The binder covered a stretch of strands and loops where arginine and lysine side chains stood among exposed hydrophobic patches. This surface belonged to an RNA 2',3'-cyclic phosphodiesterase from Paenibacillus, and the binder was a three-helix miniprotein of 66 residues. All structures and binding effects here were computed, not measured.

Target: MSPEGEKWRLFVAVPLPNPVKERLHSWCLERQNDLKFRRWVHPADYHITLQFLGDTPPEKVAPILEVLQKAAAEIEPFRLEAAGIGVFGSPSRPRVLWSGVQGEMTSLHQLHSRVTAANAELGYVPEERPYAPHITLARKFSEGARLQESLLNKGLSFGDWTNDTILVYRTRVTVSPMYEVVGIISLQK

Starting binder: MDWEEVLVDLAAIFKDSQVSGGFRRRAYREFRRLRRLLRRGEVTPEVIEELAALLEEVEHSDFFNQ

Folding the sequences together gives this model.
């Protein structure tokens, strides 16, 4: 029996189809010796974050799924593409390597807005910063290494798909892959 | 997990990151609490897991701060 105060670390995300994950992972494997990031994301964990919820009592999962289903029911499936490679962080010390997201971006931002508004009804404060959709590939650039900027190719495509689903993930930091699906929400049919 | 390295990583994120707002204040408070425990020698599996979870949470949230 879990004691009072058990918390799951949750976030809401758009999933990627396996062919896109495979193309991203193949690119990452080719680049690991050239891009000196220390923590590479497991391909099963690739995703596009919509909202990080943080520490959440497990009993709130059901209410979260309920408000998300209502929010998602008004969004028609839409096209997305994983494309481009970039970094976040300081120019001399990049912290995150990512692939970009393009396609029907108005729909993606609408989905993000509806998701954050839905969870606000349950007390989850929306992030103040602008939403910057991306797919994290790696973190923590090695000390002393130099970023070879020619490898940051914004024209590269890893594939496109129709998104009709959002997921609620639980983070399990002691295992790999570390994200467990705890909810599946369909967009409008 | 090398918890000393994780403390260095977290310190760098809070120093170099443009993360702001209530999330940053809460996360920094947790960072200081965990750092204090570890520096006193309370290196338990529970504290190590909390530290790993904090790092993942902060890095996950930092993705929205360009």
């Amino acid at each position: 029996m879990s004691p009072e105060g058990e918390k799951w670390r949750l976030f809401v995300a758009v999933p990627l189809p396996n062919p896109v994950k495979e193309r991203l992972h193949s690119w990452c494997l080719e680049r690991q010796n050239d891009l000196k990031f220390r923590r590479w994301v497991h391909p099963a964990d690739y995703h596009i974050t919509l909202q990080f919820l943080g520490d959440t009592p497990p009993e709130k999962v059901a209410p979260i799924l309920e408000v998300l289903q209502k929010a998602a029911a008004e969004i028609e499936p839409f096209r997305l593409e994983a494309a481009g490679i970039g970094v976040f962080g300081s120019p001399s010390r990049p912290r995150v390597l990512w692939s970009g997201v393009q396609g029907e971006m108005t729909s993606l931002h609408q989905l993000h807005s509806r998701v954050t508004a839905a969870n606000a009804e349950l007390g989850y404060v929306p992030e103040e910063r602008p939403y910057a959709p991306h797919i994290t590939l790696a973190r923590k650039f090695s000390e002393g290494a130099r970023l070879q900027e020619s490898l940051l190719n914004k024209g590269l495509s890893f594939g496109d798909w129709t998104n009709d689903t959002i997921l609620v993930y639980r983070t399990r930091v002691t295992v790999s892959p570390m994200y467990e699906v705890v909810g599946i929400i369909s967009l409008q049919k | 997990m090398d918890w000393e390295e994780v403390l260095v990583d977290l310190a760098a994120i809070f120093k170099d990151s443009q993360v702001s707002g209530g999330f940053r204040r809460r996360a920094y408070r947790e960072f200081r609490r965990l750092r204090r425990l570890l520096r006193r020698g309370e290196v338990t599996p529970e504290v190590i897991e909390e530290l790993a979870a904090l790092l993942e949470e902060v890095e996950h949230s930092d993705f929205f701060n360009q």

In each trial, the mutated residues were the binder's, and the partners they touched were the target's.

## Trial 1

We began with R26Q/E56F/F63P. Only E56 had steady contacts, lying against the target's T171, M178 and Y179 and hydrogen bonding to the last. The variant ranked worse than the start, with no reliable placement. Proline may have disrupted helix 3, though any of the three could have been responsible.

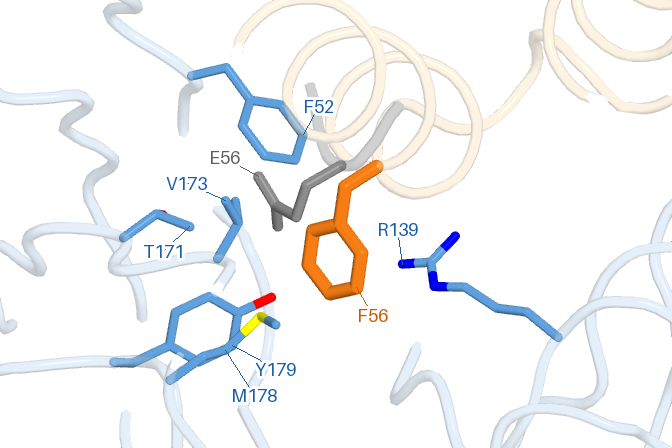
E56F near target T171, M178 and Y179, with the old side chain gray, the new one orange and target residues blue. Here and below, any dashes link polar atoms that lie close in one sampled model; a bond that most other predictions lack is treated as absent in the text.

## Trial 2

D62E/F63G/F64Y changed three neighbors in helix 3, of which only F64 even grazed the target, at R129. This was predicted to destabilize the complex. The binder's position became uncertain, leaving no contacts to explain why.

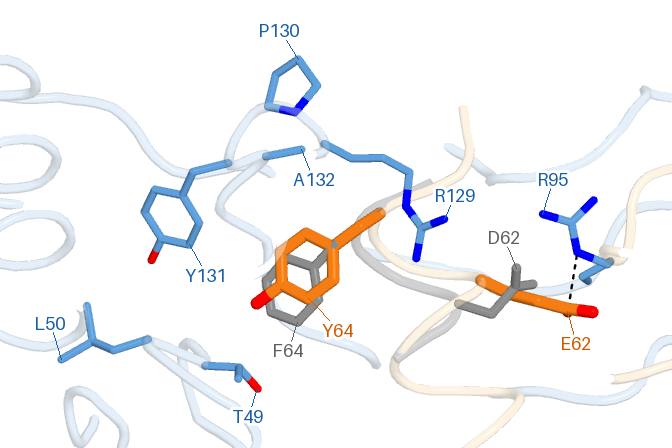
F64Y and D62E near target R95, R129 and Y131.

## Trial 3

E5Y/A53Q/N65Y replaced a salt bridge to target R38 and residues resting on R9 and R129. It ranked far worse, again without a dependable structure. Lost charge pairing or added bulk might have been the cause.

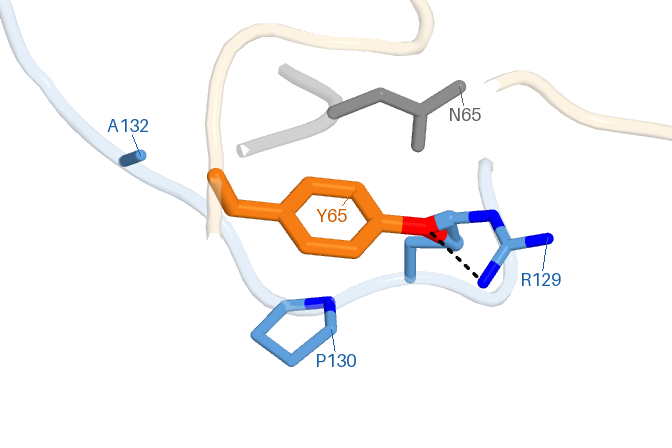
N65Y near target R129, P130 and A132.

## Trial 4

Next came D9E/E56L/E59D. D9 had paired with target R39 and K140, E59 with R39 and R139, and E56 had touched the M178 patch. The ranking hardly moved, so the start remained the running best. In a shifted pose, L56 met R139 and M178, and D59 paired with R95 and R139. The bridges to R38 and R39 disappeared, perhaps cancelling those gains.

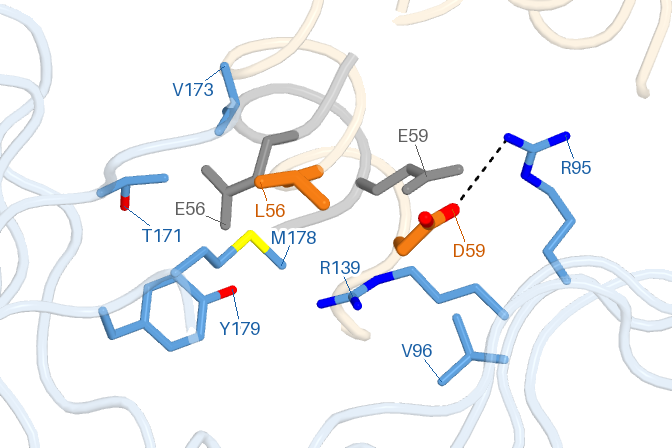
E56L and E59D near target R95, R139 and M178.

## Trial 5

D9E/G21H/F63Q lengthened the acid facing target R39 and K140 and changed two residues without lasting contacts. It ranked worse, and its placement was too doubtful to suggest a reason.

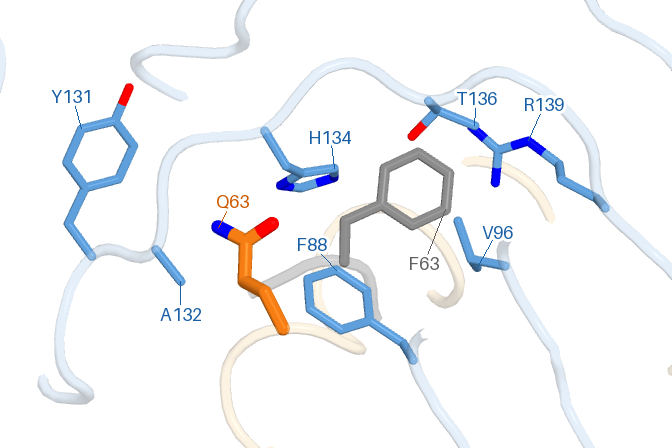
F63Q near target F88, A132 and H134.

## Trial 6

In E56Y/H60D/D62E, E56 came from the M178 patch and D62 had no steady partner. H60 had lain against target F11, H47 and F52, hydrogen bonding to H47 and T49.

The design ranked far better and became the running best. The binder shifted, laying Y56 against R139, V173 and M178, while E62 reached A132. D60 formed a salt bridge with R139, a hydrogen bond to T136 and a backbone hydrogen bond with H134. Binder E30 and E57 also paired with target R9. Acids plausibly suited this basic surface, although no mutation could be credited alone.

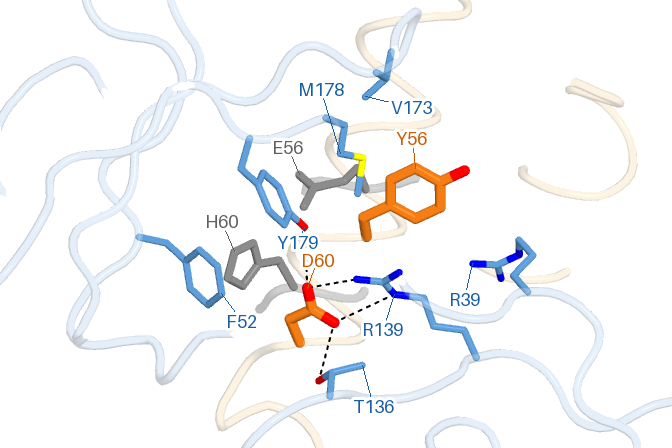
H60D and E56Y near target T136, R139, V173 and M178.

## Trial 7

A53N/E57F/N65W enlarged three side chains. A53 had rested on target R9, E57 had paired with R9 and touched F52, and N65 now lay on F88. The prediction was a strongly destabilized complex. W65 spread across F88, G89 and R95, but F57 could not keep the salt bridge, and the binder moved. Crowding was plausible, since trial 3 had also enlarged positions 53 and 65.

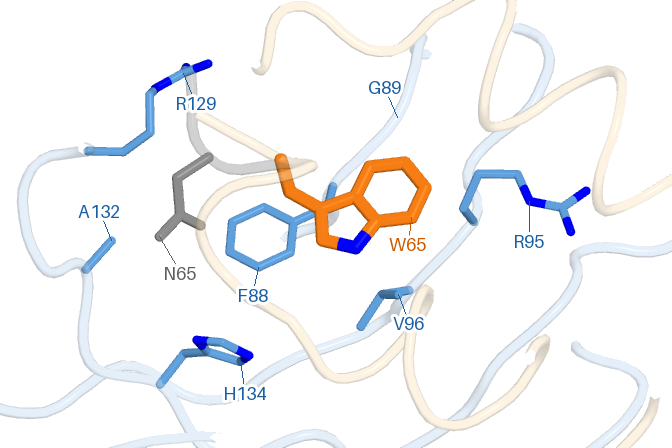
N65W near target F88, G89 and R95.

## Trial 8

G22A/R24L/F64Y altered two helix 2 residues that brushed the target's loop around E127, plus a ring lying on F88 and R95. These mutations were predicted to stabilize the complex and were carried forward. A22 settled on V125 and made a backbone hydrogen bond with E127, L24 skimmed R129, and Y64 kept the old ring's partners. Alanine may have steadied the helix while filling a small gap.

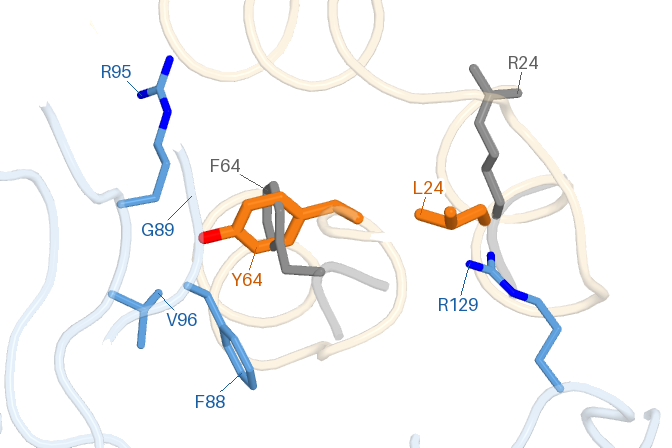
F64Y and R24L near target F88, R95 and R129.

## Trial 9

A22S/E30I/E50Y changed the alanine on target V125, an acid paired with R9, and another acid close to D55. It ranked about level and was not kept. S22 hydrogen bonded along the P126–E128 loop and Y50 to D55, but I30 hardly reached R9. The new bonds may have merely offset the lost salt bridge.

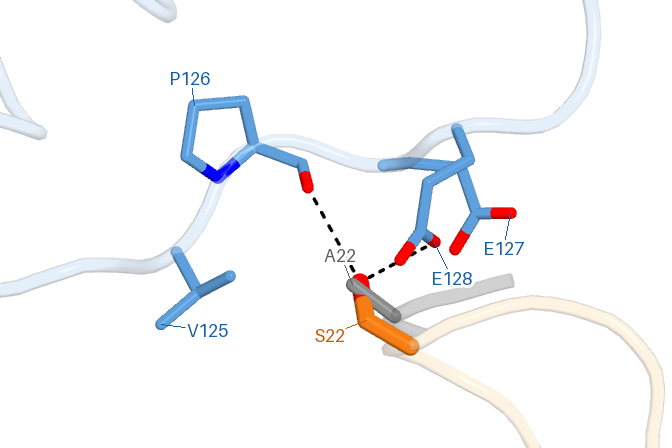
A22S near target V125, P126, E127 and E128.

## Trial 10

E5S/E49K/E50R removed three acids. E5 had paired with target R38 and K140, E49 had touched V173 and T174, and E50 had faced D55. Predicted stability was essentially unchanged, and the running best stood. R50 turned repulsion into a salt bridge, while S5 kept only a hydrogen bond to K140, possibly an even trade. K49 retained its predecessor's contacts.

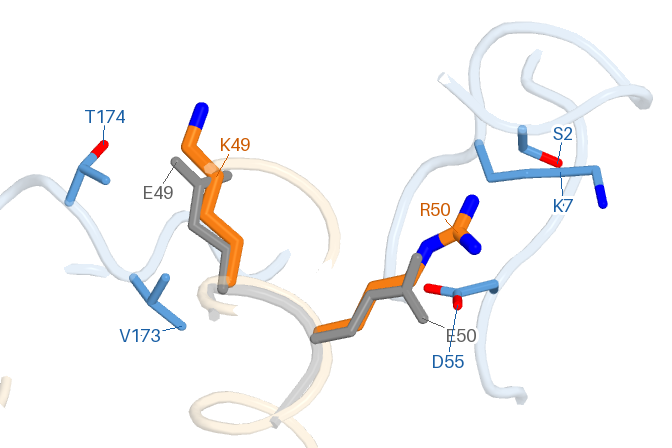
E49K and E50R near target D55, V173 and T174.

## Trial 11

With I13E/A22R/S61F, the old residues had leaned on target R95, fitted against V125 and E127, and grazed F52, respectively. The variant ranked worse. E13 gained a salt bridge to R95 and F61 reached E127 and R129, but the pose shifted and binder D60 lost H134 and T136. The larger side chains may have displaced it.

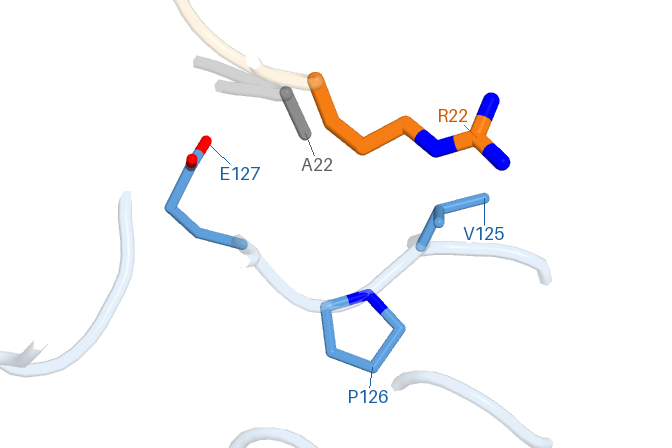
A22R near target V125, P126 and E127.

## Trial 12

A22Q/L54D/E62Q replaced residues touching target V125 and E127, skimming R9, and lying on F88 and A132, in that order. It ranked far worse and found no trustworthy pose. L54 had been facing mostly away from the target, so a charge there might have upset the binder's own core.

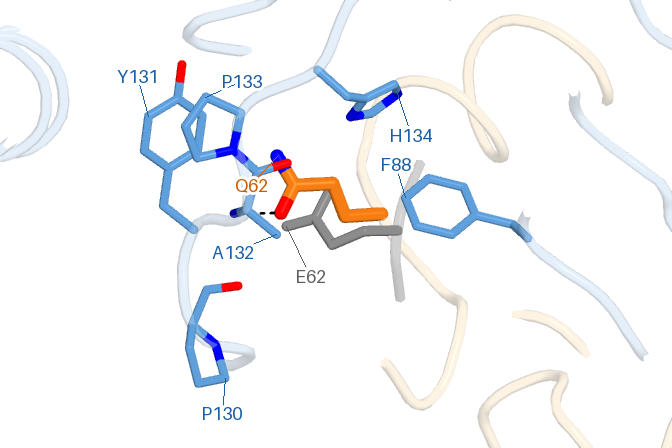
E62Q near target F88, A132 and H134.

## Trial 13

In D9L/R26E/Y56R, D9 had paired with target K140, R26 had brushed F52 through G54, and Y56 had covered R139, V173 and M178. The complex was predicted to be much less stable. L9 and E26 held no steady contacts, and R56 put a positive charge beside R139. Repulsion and the missing bridge probably both contributed as the binder shifted.

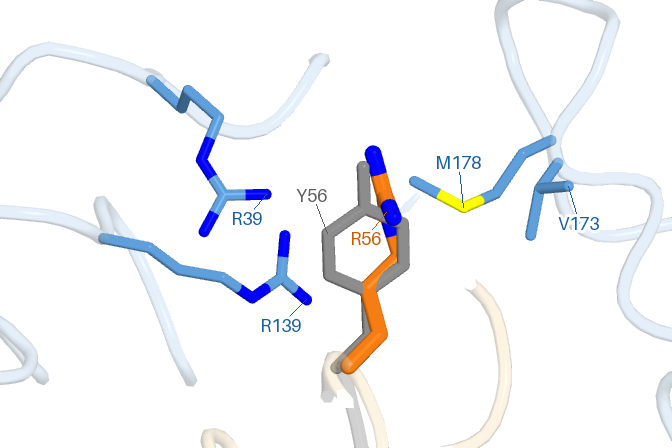
Y56R near target R39, R139, V173 and M178.

## Trial 14

E5Y/G21R/E62I replaced the partner of target R38 and K140, a glycine grazing E127 and R129, and the acid on F88 and A132. This ranked far worse. I62 met R95, but Y5 and R21 found no lasting partners, and binder A22 left its loop as the pose moved. Adding positive charge while removing two acids likely suited this surface poorly.

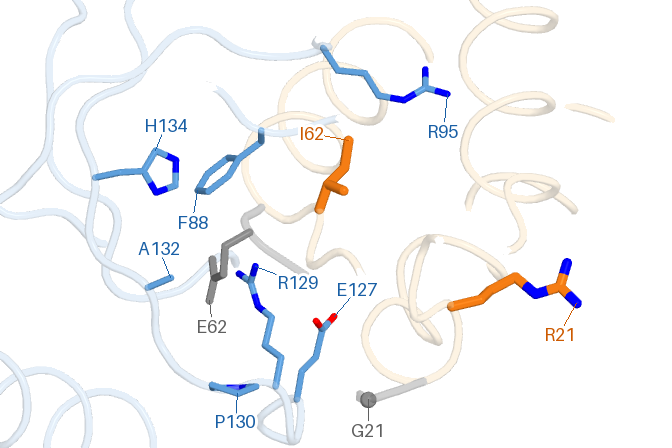
E62I and G21R near target F88, R95 and R129.

## Trial 15

E30D/E49H/Q66E changed the residues paired with target R9, resting on V173 and T174, and hydrogen bonded to R129. The ranking stayed about the same, and nothing was carried forward. H49 kept both contacts, while D30 and E66 only grazed their partners. Binder E50 picked up a bridge to R9, perhaps compensating for the shorter D30.

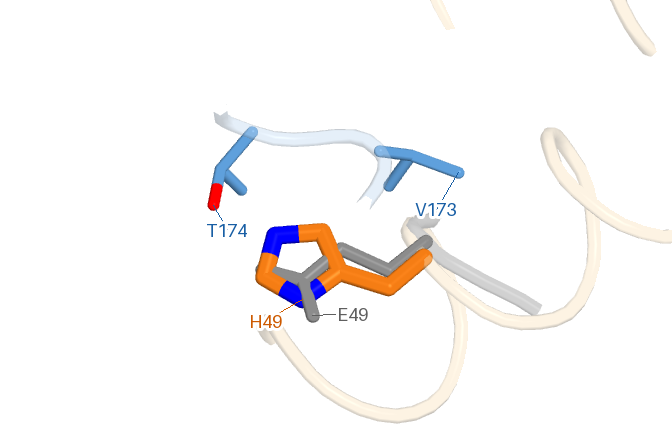
E49H near target V173 and T174.

## Trial 16

G21A/R26L/Y56H revisited light contacts with target E127, R129 and the F52 strand, along with the ring over R139, V173 and M178. It was predicted to destabilize the complex. A21 gained R129, but L26 had no steady partner, and H56 held R139 and M178 without V173. The smaller ring may have covered the patch less well.

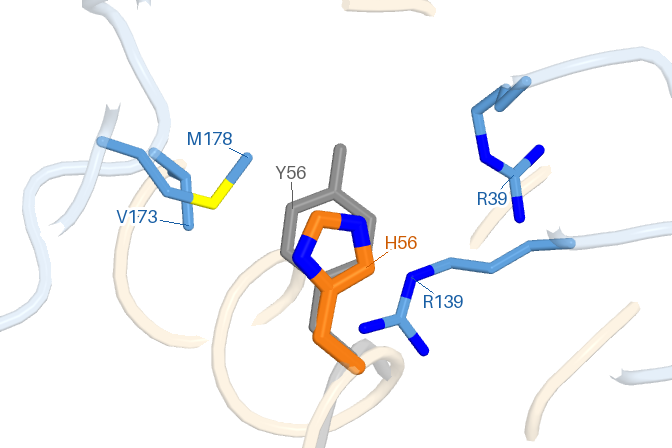
Y56H near target R139, V173 and M178.

## Trial 17

In S20K/A52I/F63G, S20 had hydrogen bonded to target R129, A52 had touched V173, and F63 had lain on E127 and R129. The variant ranked better and took over as the running best. K20 kept a backbone hydrogen bond with R129, I52 offered V173 more hydrophobic surface, and G63 just brushed F88 and A132. Binder L24 now settled on R129, perhaps using space the ring had vacated. F63G, like F64Y and D62E, had ranked worse in trial 2, so context apparently mattered.

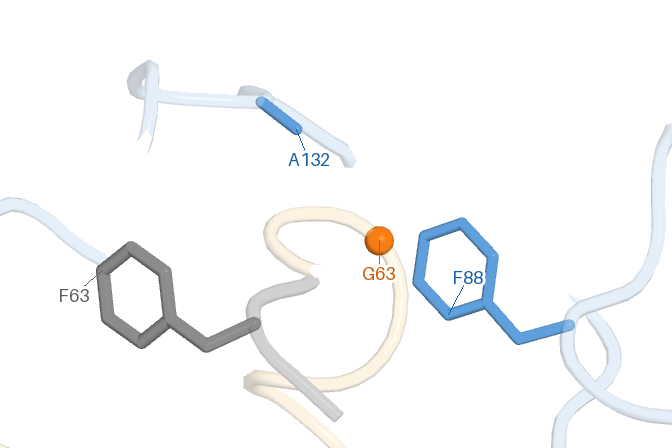
F63G near target F88 and A132, with the old binder laid onto the new pose.

## The final design

The best design combined the mutations of trials 6, 8 and 17. It ranked far better than the start, and its predicted interface was confident.

Final binder: MDWEEVLVDLAAIFKDSQVKGAFLRRAYREFRRLRRLLRRGEVTPEVIEELIALLYEVEDSEGYNQ

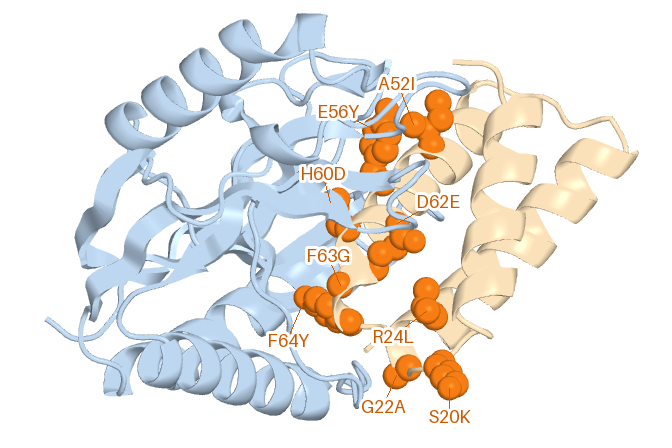
The whole final complex, with the target pale blue, the binder pale orange and side chains that differ from the start as orange spheres.

Because mutations came in threes, the lessons for single positions remained inferences. The predictions favored acids facing the target's basic residues: binder E59 and D60 at R139, E30 and E57 at R9, E5 and D9 at K140, and D16 and E62 at R95. They also favored covering the target's V173 and M178 with binder I52 and Y56, keeping binder 22 small beside V125, and placing binder L24 and Y64 against R129. Binder 49 tolerated varied side chains.

Designs ranked worse when they enlarged binder 21, 53 or 65, replaced R26, removed the acid at 62, or put tyrosine at 5. Above all, the predictions favored meeting the target's R139 with acids and a tyrosine ring, and avoiding a positive charge beside it.